# Editing a minibinder against the TNT 1-94 Pol polyprotein

The site posed a problem of mixed chemistry: its helices exposed leucine, isoleucine, methionine and tryptophan among lysine, arginine and aspartate. A binder had to cover greasy surface without stranding the nearby charges away from water. The target was the retrovirus-related Pol polyprotein from transposon TNT 1-94 of rosids, possibly a single domain of it, and the binder was a helical minibinder of 77 residues.

Target sequence: MEPTRGISNLILKMATTKSKMQQFNGKGDFKIWRQWMRVILVQQKVAQVLQGEKNLPSTISEKEKTEMLETAYNTMILYLSDNVLRKCNKEISAASLWLKLDNLYMTKSLTDQIYLKVKLFGFKMQ

Starting design: SDRFDRLLDILEYVFFRAMEGFEQNPNPEGESTAMEYFPEMLMILLDASQAGEVTDEQEARFEELYDELIAFWNSLQ

All structures and binding outcomes here were predicted by a model, and none was measured in an assay.

## Trial 1: F16D

The model suggested that F16D left affinity lower than in the starting design. In binder helix 1, Phe16 had rested against target Lys13, and Asp16 formed a salt bridge with it instead. An exposed ion pair may not have repaid the loss of ring packing in this pose. The edit was dropped.

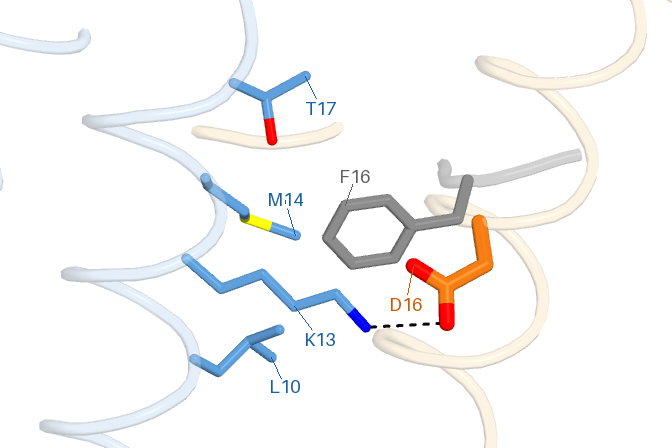
F16D beside target Leu10, Lys13, Met14 and Thr17, with the old side chain gray, the new one orange and target residues blue. Throughout, dashed lines are the polar contacts of just the one model drawn; some don't hold up in repeat predictions, and the text doesn't count them.

## Trial 2: S49Y

Predicted binding dropped with S49Y. Ser49, in binder helix 2, had only grazed target Thr4 and Ile7. The tyrosine variant could not be placed reliably, so its contacts offered no explanation, and the starting design stayed.

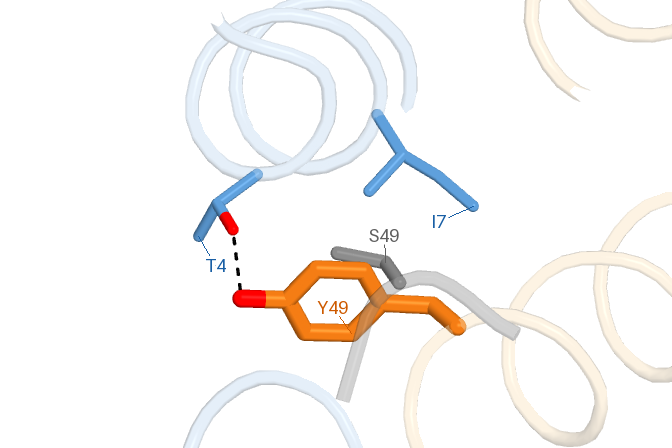
S49Y near target Thr4 and Ile7.

## Trial 3: P39L and D47E

With P39L and D47E in helix 2, the binder was predicted to bind the target more readily. Leu39 lay against target Gln35 and Trp36, as proline had, while Glu47 brushed target Val42 where aspartate had lacked a steady partner. Binder Gln50 gained a hydrogen bond to the Val42 backbone, and binder Glu31 lost its salt bridge to target Lys20.

Leucine suits a helix better than proline and may have steadied this one, but the pairing left the credit unassigned. Both edits were carried forward.

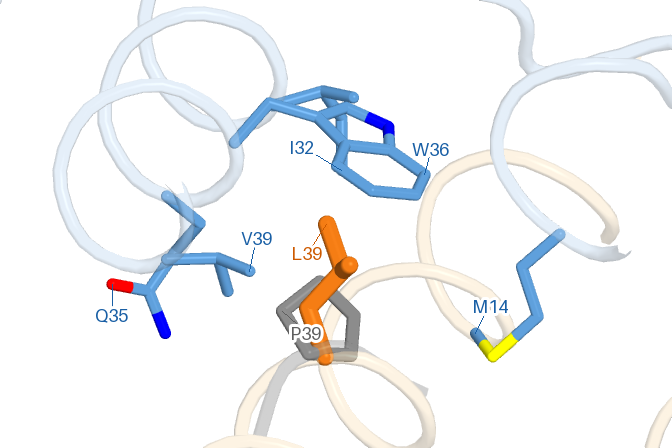
P39L among target Met14, Ile32, Gln35, Trp36 and Val39.

## Trial 4: L39F

The model put affinity with L39F below that of the best design so far. Binder Phe39 kept the contact with target Gln35 but exchanged target Trp36 for Val39. The larger, rigid ring perhaps fitted less well beside the tryptophan, and leucine was retained.

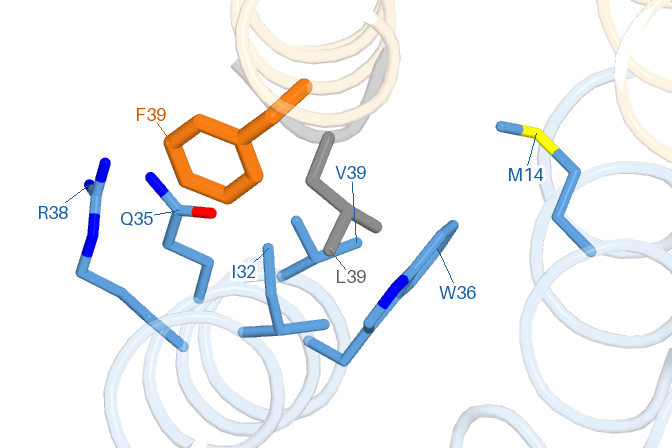
L39F with target Gln35, Trp36, Val39 and their neighbours.

## Trial 5: E31Q and E47D

Given E31Q and E47D, computed binding fell. In binder helix 2, Glu31 had skimmed target Lys18 and Ser19, whereas Gln31 reached only Ser19. The shorter Asp47 lost its light touch on target Val42. Either reduced reach or the loss of an acid near a lysine could have mattered, and neither edit was kept.

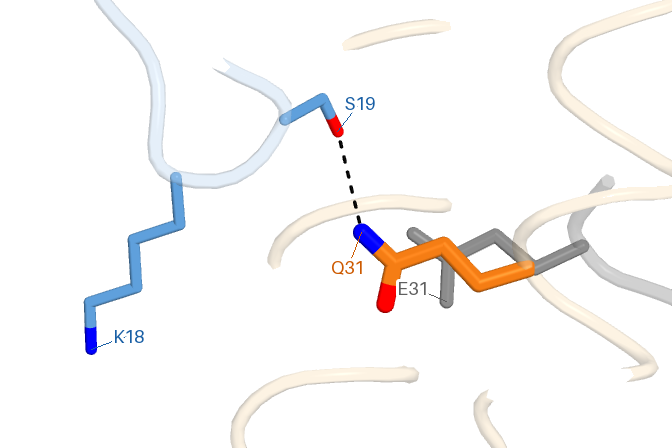
E31Q near target Lys18 and Ser19.

## Trial 6: Q50N

Carrying Q50N, the binder was expected to bind about as before. Asn50, in helix 2, preserved the hydrogen bond to the backbone of target Val42 but gave up contact with target Lys45. Either amide seemed able to serve here, and the best design so far kept glutamine.

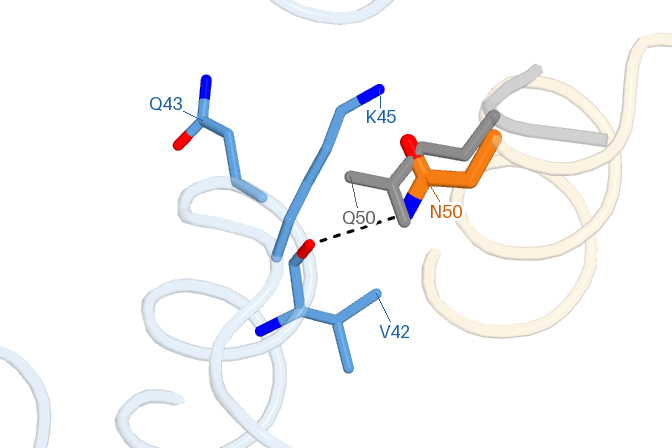
Q50N beside target Val42, Gln43 and Lys45.

## Trial 7: E36L

The model suggested that E36L raised affinity. Glu36, in binder helix 2, had lain along target Lys31 and formed a salt bridge with it. Leu36 gave up the bridge but covered both Lys31 and target Ile32. A lysine's stem is hydrocarbon, so these residues plausibly offered a nonpolar patch worth more than the ion pair. The edit was carried forward.

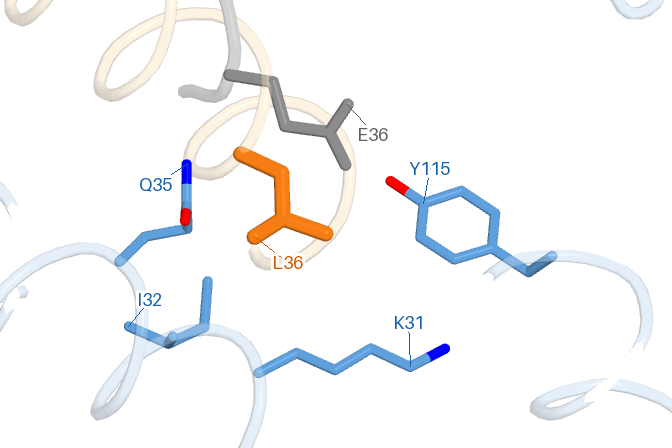
E36L with target Lys31, Ile32, Gln35 and Tyr115.

## Trial 8: M43L

Predicted binding rose with M43L. In binder helix 2, Leu43 met the same target residues as methionine had: Arg38, Val39 and Val42. These unchanged partners did not explain the gain, although leucine has less flexibility to lose on binding. Elsewhere, binder Phe4 regained target Ile7. The edit was kept.

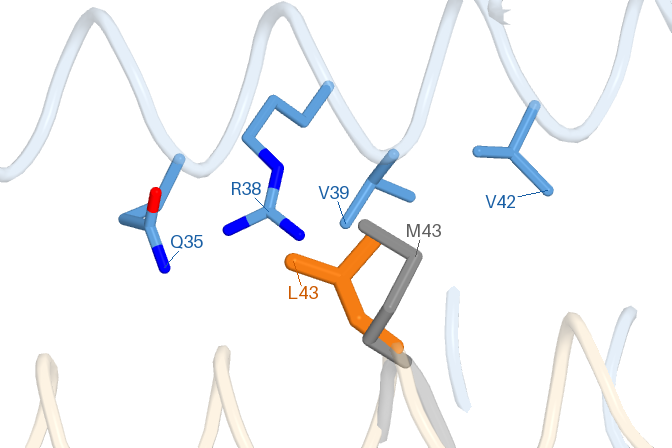
M43L against target Gln35, Arg38, Val39 and Val42.

## Trial 9: F16D and L45Y

With F16D and L45Y, the binder was modelled as binding more readily. Asp16 again replaced ring packing with a salt bridge to target Lys13. In helix 2, Tyr45 settled against target Ile7, which leucine had scarcely reached. The pose shifted: binder Phe15 gained target Leu10 and Lys13, binder Met35 gained target Met14, and binder Glu12 lost its bridge to Lys13.

F16D alone had fared worse, which pointed toward the tyrosine, but the background had changed and L45Y was never tried alone. Both edits entered the best design so far.

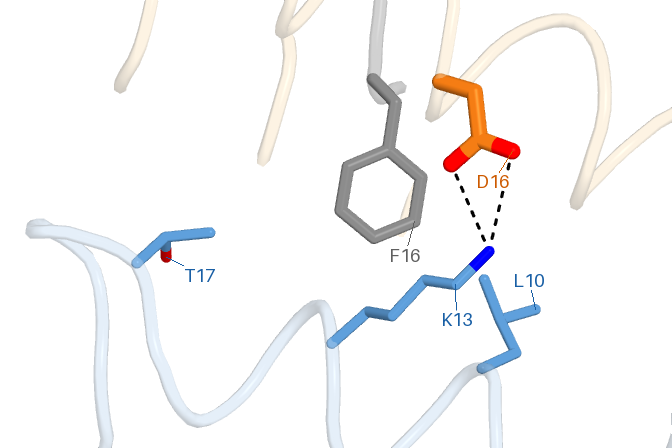
F16D beside target Leu10, Lys13 and Thr17.

## Trial 10: L8E and E12Q

The model indicated that L8E and E12Q, both in binder helix 1, left affinity far lower. Leu8 had covered target Gly6 and Ile7, while Glu8 touched Ile7 and hydrogen-bonded to target Thr4. Gln12 kept little of glutamate's contact with target Leu10, and binder Asp16 lost its salt bridge. A charge against isoleucine was a plausible cost, though the edits were not separated. Both were dropped.

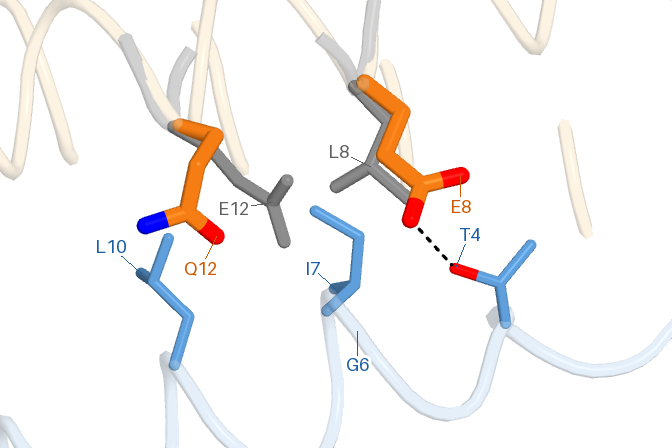
L8E and E12Q near target Thr4, Gly6, Ile7 and Leu10, with the old binder laid onto the new pose.

## Trial 11: E40R

Given E40R, computed binding dropped sharply. Glu40, in binder helix 2, had hydrogen-bonded to target Gln35 and paired with target Arg38. Arg40 merely brushed Gln35 and presumably faced repulsion from Arg38. Binder Glu47 took up a salt bridge to Arg38 without rescuing the variant, so Glu40 stayed.

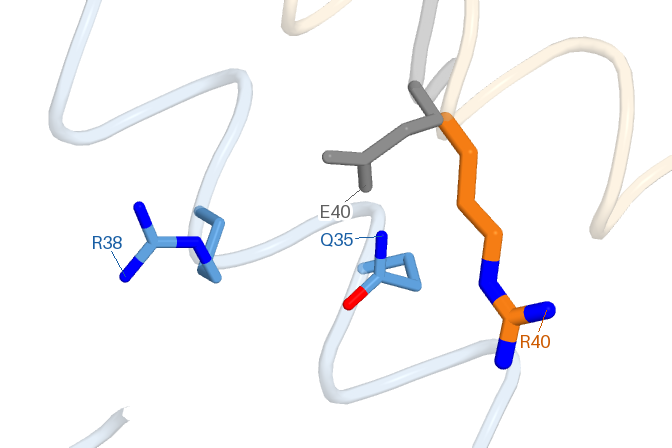
E40R beside target Gln35 and Arg38.

## Trial 12: L39D and L43H

Bearing L39D and L43H, the binder was predicted to bind far less readily. Leu39 had sat against target Met14, Gln35 and Trp36, and Leu43 against target Arg38 and Val39. The variant's placement was too uncertain to read new contacts. Polar groups were probably costly to bury on this largely nonpolar surface, and both leucines were retained.

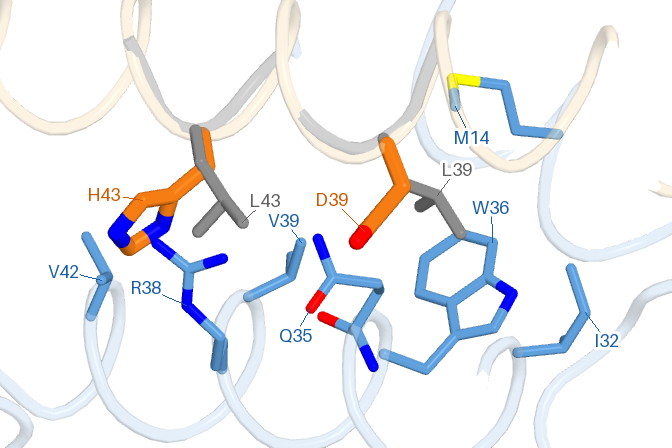
L39D and L43H laid onto the earlier design's pose, near target Met14, Gln35, Trp36, Arg38 and Val39.

## Trial 13: M35S

The model suggested that M35S left affinity much lower than before. From binder helix 2, Met35 had spanned target Met14, Thr17, Ser19 and Ile32, whereas Ser35 only grazed Ile32. Serine was apparently too short to fill the space between these parts of the target. The edit was discarded.

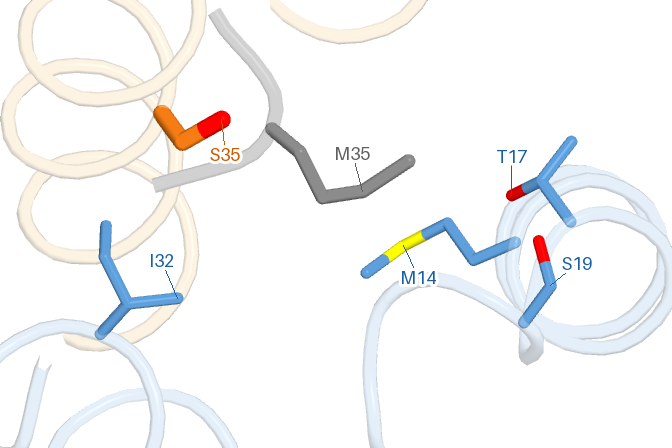
M35S among target Met14, Thr17, Ser19 and Ile32.

## Trial 14: L36E

Predicted binding fell steeply with L36E. Binder Leu36 had covered target Lys31 and Ile32, but the restored glutamate kept only Ile32 and sat close to the like charge of target Asp29. Lost packing and repulsion probably both contributed. Leucine stayed, in agreement with trial 7.

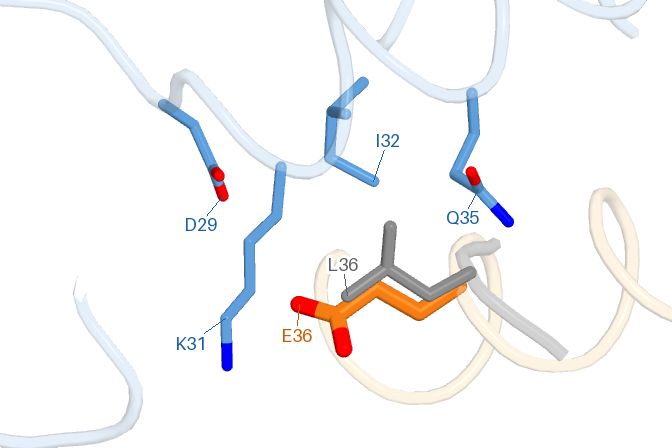
L36E near target Asp29, Lys31, Ile32 and Gln35.

## Trial 15: L43M

With L43M, the binder was expected to bind much less readily. Met43 kept leucine's contacts with target Arg38 and Val39 and added Val42, yet binder Met35 lost target Met14, Thr17 and Ser19. The longer side chain may have unsettled the seating of helix 2, at a cost that outweighed the local gain. Leu43 was retained.

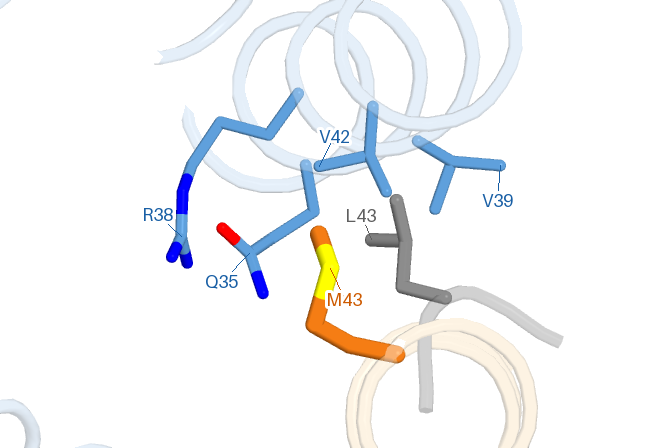
L43M against target Gln35, Arg38, Val39 and Val42.

## Trial 16: L36E and E40Q

The model placed affinity with L36E and E40Q far below that of the best design so far. This time binder Glu36 kept leucine's partners, target Lys31 and Ile32, and formed a salt bridge with the lysine. Binder Gln40 lost glutamate's hydrogen bond to target Gln35 and its bridge to target Arg38. Since L36E alone had already been very costly, the share due to E40Q remained unknown. Neither edit was kept.

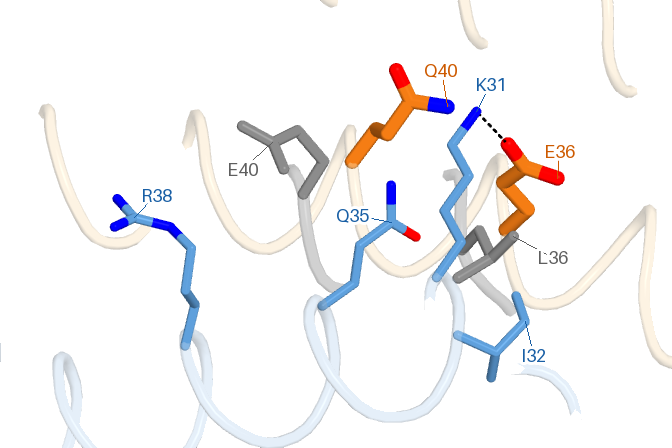
L36E and E40Q with target Lys31, Ile32, Gln35 and Arg38.

## The overall best design

The design from trial 9 was the overall best, carrying F16D, E36L, P39L, M43L, L45Y and D47E. It was predicted to bind far better than the starting design, with a confidently modelled interface.

Final sequence: SDRFDRLLDILEYVFDRAMEGFEQNPNPEGESTAMLYFLEMLLIYLEASQAGEVTDEQEARFEELYDELIAFWNSLQ

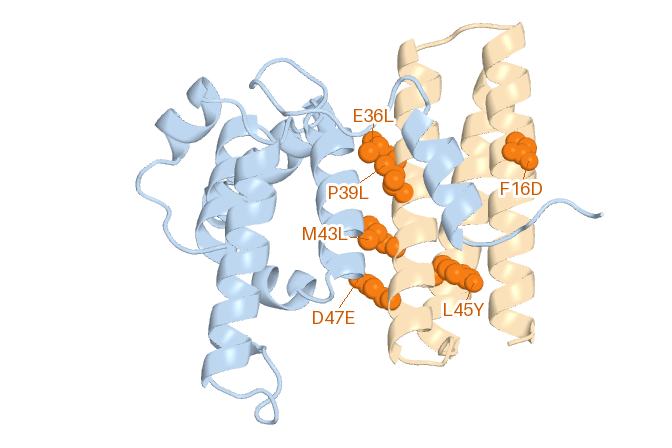
The whole final complex, with the target pale blue, the binder pale orange and the side chains that differ from the start as orange spheres.

## What this target wanted from a binder

The predictions favored a largely nonpolar face on binder helix 2. It needed a long side chain at Met35 to reach from target Met14 to Ile32, with leucines at 36 against target Lys31 and Ile32, at 39 against target Trp36, and at 43 against target Arg38 and Val39. Binder Leu42 and Leu46 completed this face, and Leu11 and Phe15 contributed from helix 1, though these were never edited.

Around that core, the predictions favored an acid at binder position 40 for target Arg38 and accepted either amide at 50 for the target Val42 backbone. Binder Leu8 and Tyr45 against target Ile7, like binder Glu12, Asp16 and Glu47, had support only from paired edits.

The predictions disfavored glutamate at binder position 36, even with a salt bridge available, as well as arginine at 40, serine at 35, tyrosine at 49, and polar residues at 39 and 43 together. Hydrophobicity alone was not enough, since phenylalanine at 39 and methionine at 43 both fared worse than leucine.